# Fitting a nanobody to a hydrophobic patch among acidic loops

How do we cover a hydrophobic patch when the loops around it are full of negative charge? Nonpolar side chains gain from being buried, while carboxylates give up their water reluctantly. That is the problem posed by our target, a DUF6894 family protein from Ancylobacter.

Here is the target: MPIYSFKWSGEELPTEVDLPDEHAAWSEAVMTLGQMLRELDGSFPTEGELEMEVQSETGATVGWISVKTGKGRPPSTHQE

And here is our starting binder, a nanobody of 120 residues: QVQLQESGGGLVQAGGSLRLSCAASGSIRGIFTMGWYRQAPGKQRELLASILINGLPSYADSVKDRFTISRDNAKNTVYLQINSLKPEDTAVYYCNSYNIIPPGGSERYWGQGTQVTVSS

Co-folded model of the target and the binder:
């Protein structure tokens, strides 16, 4: 089974998981993020950022997730 | 401010085992990972193992088959089981926590260390 890596911002060692394909790896990454947020038990700061990258066995990026919180209105998605 | 207290170090003969403990106290909410490092005299500090708050462990290749990290959530304590000890494992072992801290930041906290000495 292929090995995928979940790399969290601030971590030195990736979490390695045996998964059958990229779809399974992405699903596991989303579920793991949900678990991590739940385990923080509401402690995630009102202004904070947490990023996780999913890499294939060859080192190619499958995808990434960034959770960002902020006070006030959310920032625009367009540059001026 | 998280306080980390290591214990379980000591003198042990080669081939023996130890279980190191690290109890976390203080502002323990926001802890994202806890981990173990070691530093021998004249060498750089080396990451050995870490464990995410959901219990998923990671290991450095150098210790993968001999060391096991685990977590007791009820006690806010992580353990490092160290088996088949060799004289080369002699070092000060440090506990570490990595915390997500606002705004946009993070912080690492370190324990004082516990000495492990392996005699041949």
């Amino acid at each position: 089974m292929p090995i995928y890596s979940f790399k969290w911002s601030g971590e030195e060692l990736p979490t390695e998981v045996d998964l059958p394909d990229e779809h399974a790896a992405w699903s596991e990454a989303v579920m793991t993020l949900g678990q991590m947020l739940r385990e923080l038990d509401g402690s995630f700061p009102t202004e904070g950022e947490l990023e996780m990258e999913v890499q294939s066995e060859t080192g190619a990026t499958v995808g990434w997730i960034s959770v960002k919180t902020g006070k006030g209105r959310p920032p625009s998605t367009h540059q001026e | 401010q998280v306080q980390l207290q290591e214990s379980g170090g000591g003198l042990v003969q080669a081939g023996g085992s130890l279980r190191l403990s690290c109890a976390a106290s203080g502002s323990i909410r926001g802890i994202f990972t806890m981990g173990w490092y070691r530093q021998a005299p004249g060498k750089q500090r080396e990451l050995l193992a870490s464990i995410l708050i959901n219990g998923l462990p990671s290991y450095a290749d150098s210790v993968k088959d001999r060391f096991t990290i685990s977590r007791d959530n009820a006690k806010n304590t992580v353990y490092l089981q160290i088996n088949s000890l060799k004289p080369e494992d002699t070092a000060v072992y440090y506990c570490n926590s990595y915390n997500i801290i606002p705004p946009g930041g993070s912080e690492r906290y370190w324990g004082q260390g516990t000495q492990v000495t392996v005699s041949s």

Numbering runs sequentially along each chain, without an antibody scheme. The target's patch includes W8, M36, L40 and L50, and its loops run from S9 to P14 and from D41 to E47.

Every structure here is a computed prediction, and every outcome is calculated from its interface rather than measured. Each step makes one or more replacements in the reference, our best design so far.

## 1. L52N

We begin in CDR2, where the binder's L52 rests against target W8 and M36. With asparagine there, the design is a poorer predicted binder, so we keep the starting sequence. The variant cannot be placed reliably on the target, leaving no new contacts to read. Presumably a polar amide is a poor substitute for leucine against tryptophan and methionine.

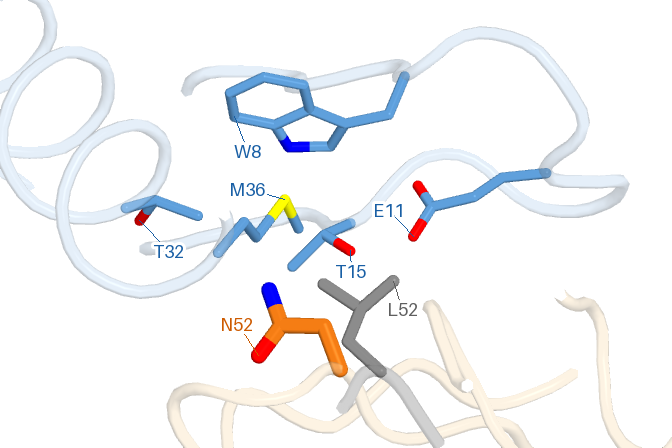
L52N near target W8 and M36, with the old side chain gray, the new one orange and target residues blue. The close-ups each come from a single predicted structure, whose polar contacts are dashed; the text follows the consensus of the predictions, so the two can differ.

## 2. T33S

In CDR1, T33 both touches and hydrogen-bonds to target E11. Serine removes a methyl group, and predicted affinity is higher, making this our new reference.

S33 keeps the hydrogen bond, and the binder's F32 now reaches E11, although its I53 loses contact with target L40. The hydroxyl seems to be the useful part, and dropping the methyl may let its neighbors settle around the glutamate.

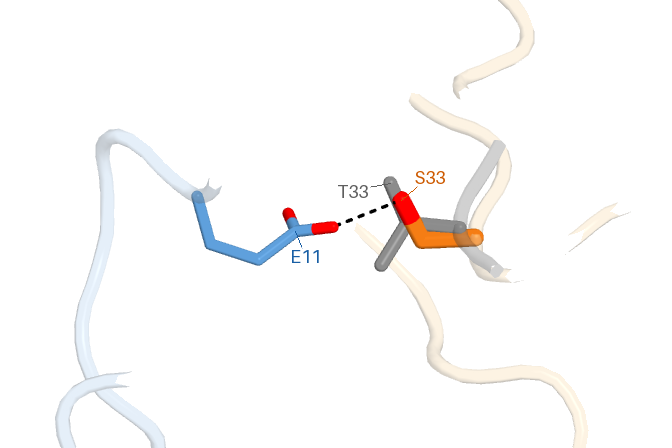
T33S beside target E11.

## 3. N54H + G104I

N54 in CDR2 hydrogen-bonds to target Q35 and touches M36, while G104 in CDR3 bonds backbone to backbone with target E47. The predicted effect of replacing both is strongly negative, and we keep neither.

H54 lies against target T32, Q35 and M36 without the hydrogen bond, and I104 finds no lasting partner. A new bond from binder S58 to target T15 apparently fails to compensate. Either lost interaction could matter, and we cannot separate them.

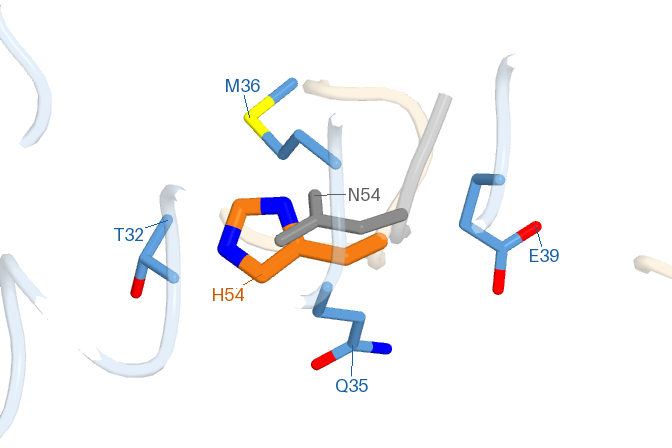
N54H with target T32, Q35, M36 and E39.

## 4. I53V + Y98E

Now we shorten I53 in CDR2, which touches target M36 and E39, and put an acid at Y98 in CDR3, which lies on target G10. Predicted affinity is much lower, so the reference stands.

The nanobody sits differently, with V53 against target Q35. E98 hydrogen-bonds to target T15 but also comes close to E11. Repulsion between the carboxylates is a plausible cause, though the valine may contribute.

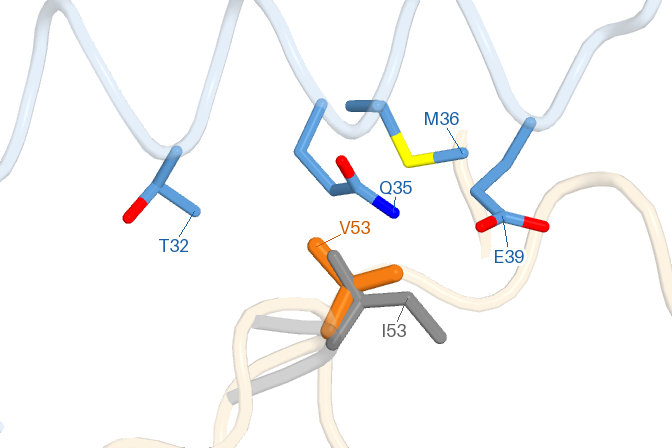
I53V near target Q35, M36 and E39, with the old binder overlaid on the new pose.

## 5. I31R + F32R

Back in CDR1, I31 only grazes target L40, whereas F32 nestles among W8, E11, M36, L40 and L50. Arginine at both positions gives a far poorer predicted binder, which we set aside.

No dependable arrangement of the complex emerges. We might suspect the exchange of an aromatic ring for a charge within the hydrophobic patch, but I31R could share the blame.

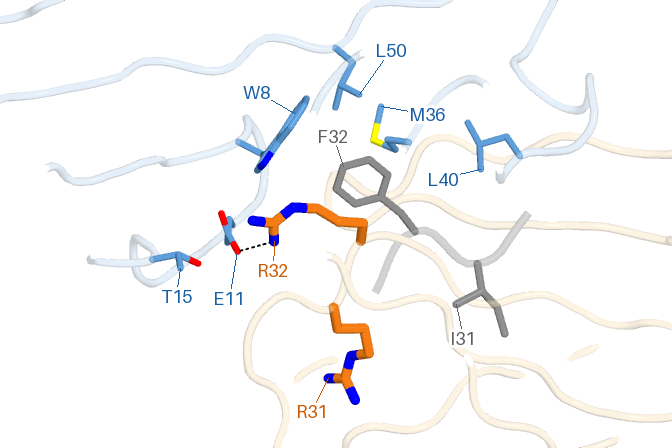
I31R + F32R with target W8, M36, L40 and L50.

## 6. S58R

S58 in CDR2 touches target L13 and hydrogen-bonds to the backbone of P14. When we substitute arginine, predicted affinity is much lower, and serine stays.

The new contacts look attractive: R58 forms a salt bridge with target E11, bonds to the L13 backbone and lies along P14 and T15. Yet the bond to P14 is gone, as is a backbone hydrogen bond between binder R29 and target S43. Perhaps accommodating so long a side chain disturbs the wider fit.

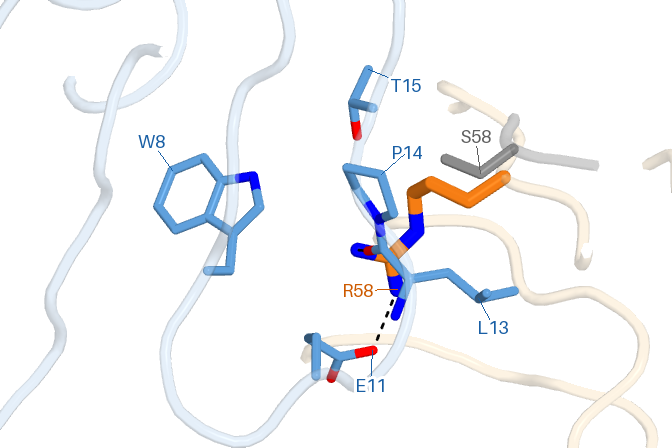
S58R among target E11, L13, P14 and T15.

## 7. P102N + P103G

Consider the adjacent prolines in CDR3: P102 rests on target P45, and P103 just brushes E47. Replacing them has a positive predicted effect, and both changes enter the reference.

N102 still touches P45 and adds hydrogen bonds to target T46 and the backbones of T46 and E47. G103 pairs its backbone with that of E47. Proline restricts the chain and lacks a backbone NH, so the freed loop may follow the target more closely. We cannot credit either replacement alone.

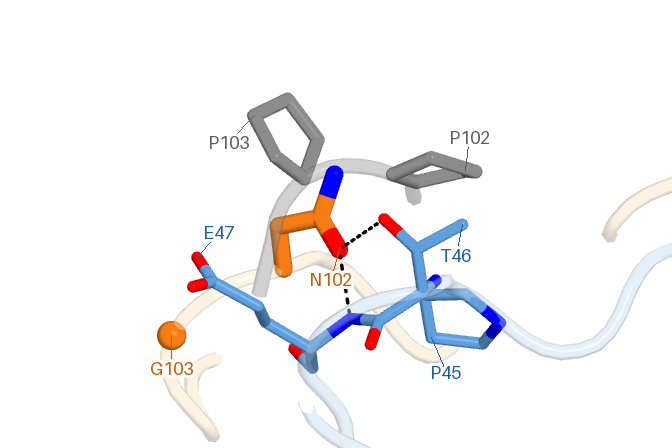
P102N + P103G along target P45, T46 and E47, with the old binder overlaid on the new pose.

## 8. S50M + Y59K

These CDR2 residues make only glancing contact, S50 with target E11 and L13, and Y59 with L13. Predicted affinity is essentially unchanged, so we keep the reference.

M50 now rests against E11 and L13, while K59 remains peripheral. Elsewhere, binder Y37 bonds to target E12, and E11 gains contact with binder Y98 and a salt bridge with R108. The contacts do not explain why these additions bring no benefit.

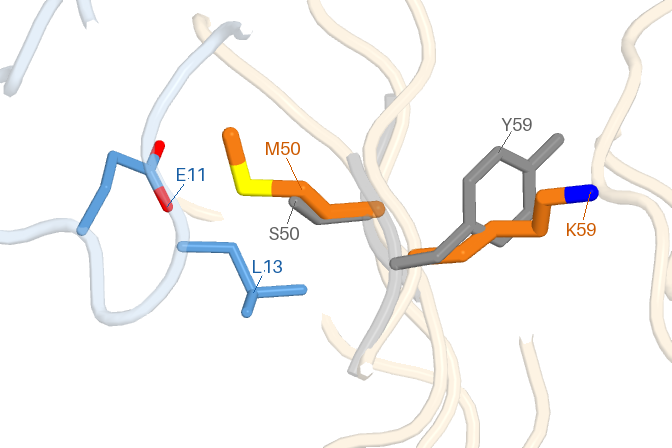
S50M + Y59K near target E11 and L13.

## 9. G30T + S58N

G30 in CDR1 skims target L40 and S43, and S58 holds its place against L13 and the P14 backbone. This pair of replacements makes a much poorer predicted binder and is dropped.

T30 hardly reaches S43. N58 keeps L13 but bonds to target T15 instead of P14, and binder L56 loses its contact with T15. Despite contacts gained elsewhere, the larger amide may shift CDR2 unfavorably, though losing glycine could also strain CDR1.

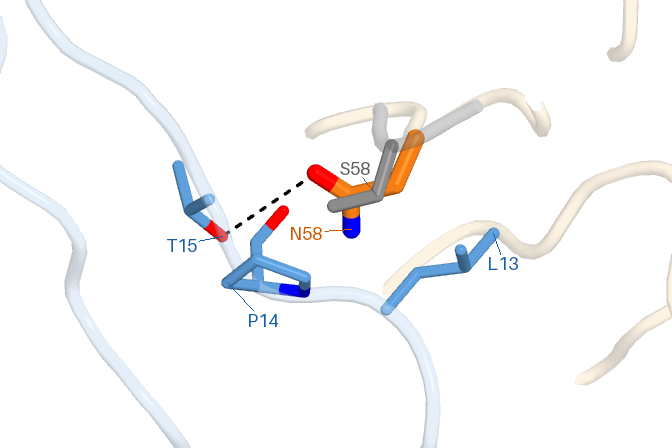
S58N beside target L13, P14 and T15.

## 10. S50Y + N102L

Here we pair tyrosine at S50, on the fringe of target E11 and L13, with leucine at N102, which touches P45 and bonds to T46 and E47. The predicted effect is large and negative, and the reference holds.

Y50 presses against E11 and L13 and bonds to the L13 backbone, while binder F32 loses E11 and S58 loses L13. L102 touches P45 and E47 without hydrogen bonding. The ring may crowd its neighbors, or leucine may suit the polar loop edge badly.

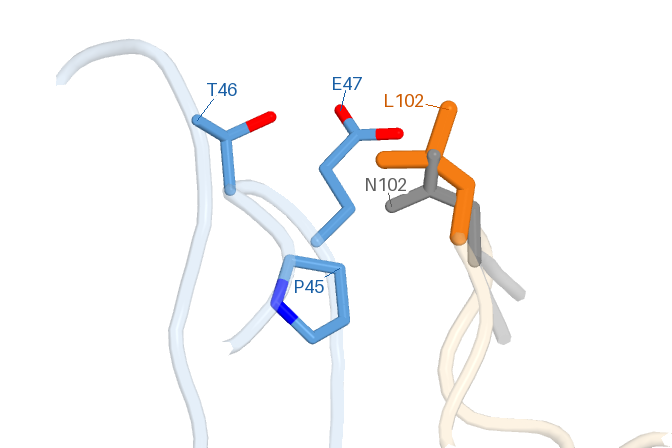
N102L alongside target P45, T46 and E47.

## 11. I53K

What about lysine at I53, which lies against M36 and E39 on the target's helix? The predicted effect is neutral, and we retain isoleucine. K53 gives up M36 but touches E39 and hydrogen-bonds to its backbone, which looks like an even trade.

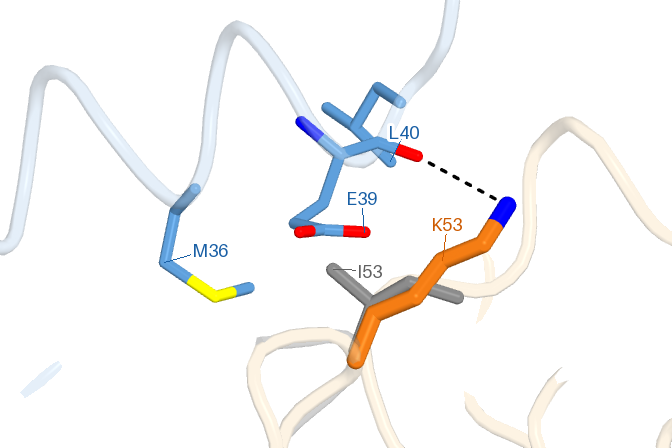
I53K with target M36, E39 and L40.

## 12. N102D

We return to N102, with its contact to target P45 and its bonds to T46 and E47, and turn the amide into an acid. Predicted affinity stays about level, and asparagine remains.

D102 only grazes P45 and T46, so those hydrogen bonds appear dispensable. That suggests the gain in step 7 may owe more to removing proline or introducing G103 than to the asparagine's bonds.

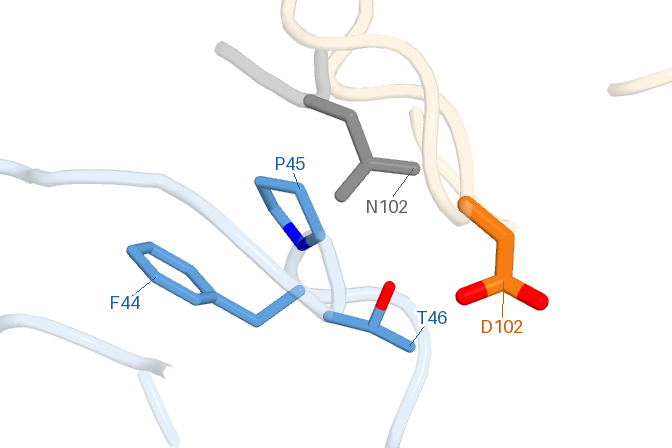
N102D near target F44, P45 and T46, with the old binder overlaid on the new pose.

## 13. S58K

Lysine now takes the place of S58, against target L13 and the P14 backbone. The result is a far poorer predicted binder, and we discard it.

Like arginine, K58 forms a salt bridge with target E11 and bonds to the L13 backbone. The P14 bond disappears, and binder L56 parts from target T15. Again, a favorable charge seems unable to pay for the extra length.

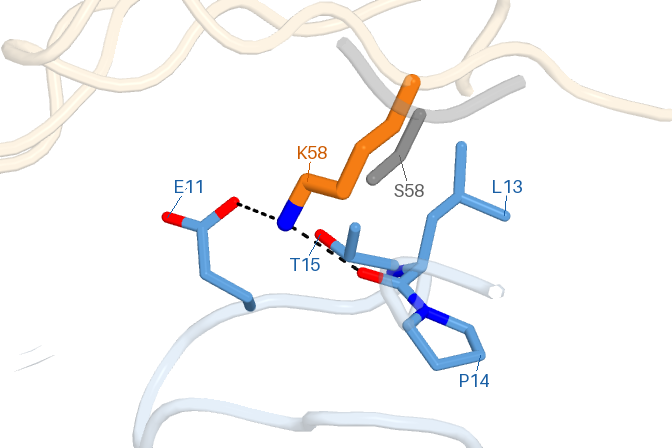
S58K among target E11, L13, P14 and T15.

## 14. S58V + Y98L

Next come aliphatic side chains for S58, beside target L13 and P14, and for Y98, on G10. Predicted affinity is about the same, so neither is carried forward.

V58 touches L13 and P14 without a hydrogen bond, and L98 touches G10 and E11. Binder L56 again loses target T15, so that loss alone is unlikely to explain the earlier drops. Small size may matter more than the hydroxyl at position 58, unless L98 is masking a cost.

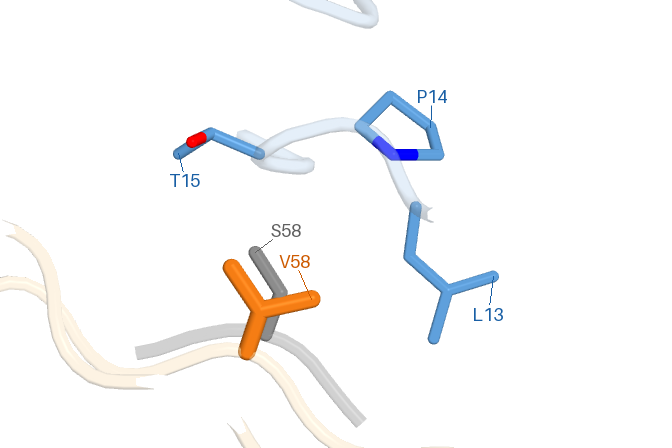
S58V beside target L13, P14 and T15.

## 15. Y98R

This time Y98, still resting on target G10, becomes arginine. We get a better predicted binder and adopt it as the reference.

R98 preserves the G10 contact, hydrogen-bonds to the backbone of target S9 and forms a salt bridge with E11. Complementary charge is the likely reason, consistent with the paired steps in which glutamate here accompanied a large loss and leucine no change.

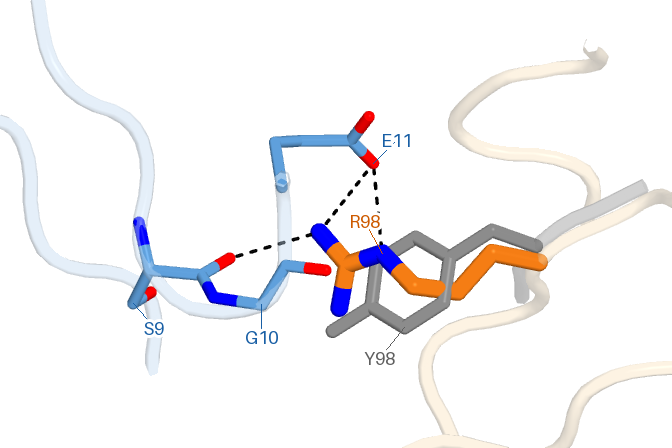
Y98R with target S9, G10 and E11.

## 16. G104K

In the current CDR3, G104 lightly brushes target E47, G48 and E49. Lysine makes no appreciable difference to predicted affinity, and glycine stays. K104 scarcely reaches E49 and forms no salt bridge, so its charge probably remains in water.

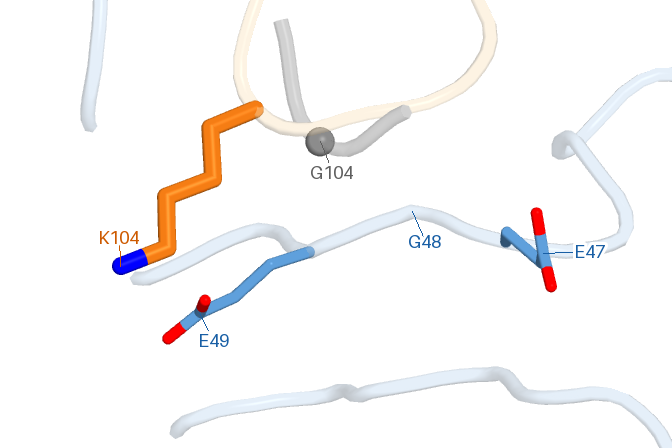
G104K near target E47, G48 and E49.

## What this target wants

Our best design carries T33S + Y98R + P102N + P103G and is a far better predicted binder than the start, with a confidently modelled interface.

Its sequence is: QVQLQESGGGLVQAGGSLRLSCAASGSIRGIFSMGWYRQAPGKQRELLASILINGLPSYADSVKDRFTISRDNAKNTVYLQINSLKPEDTAVYYCNSRNIINGGGSERYWGQGTQVTVSS

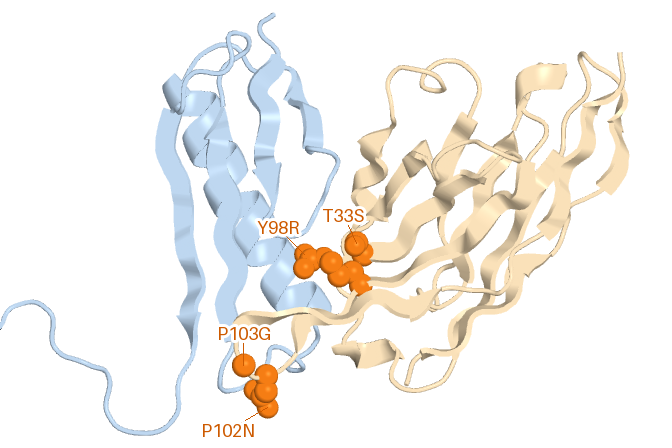
The whole final complex, with the target pale blue, the binder pale orange and side chains that differ from the start as orange spheres.

The predictions favor a hydrophobic center, with binder F32 and L52 covering target W8 and M36, and they argue against polar or charged replacements there. Nearby, binder N54 bonds to target Q35, while position 53 accepts isoleucine or lysine. Binder L47 and I100 add nonpolar contacts to the target's loops, though neither was varied.

Around target E11, the predictions favor a small hydroxyl at binder position 33 and arginine at 98, where an acid is best avoided. Along target P45 to E47, they favor a CDR3 freed of its prolines, with asparagine or aspartate at 102 and glycine at 103.

Finally, positive charge has to be well placed, even on so acidic a site. It raises predicted affinity at binder position 98, changes little at 53 or 104, and lowers it sharply at 58, where the predictions favor a side chain as small as serine or perhaps valine.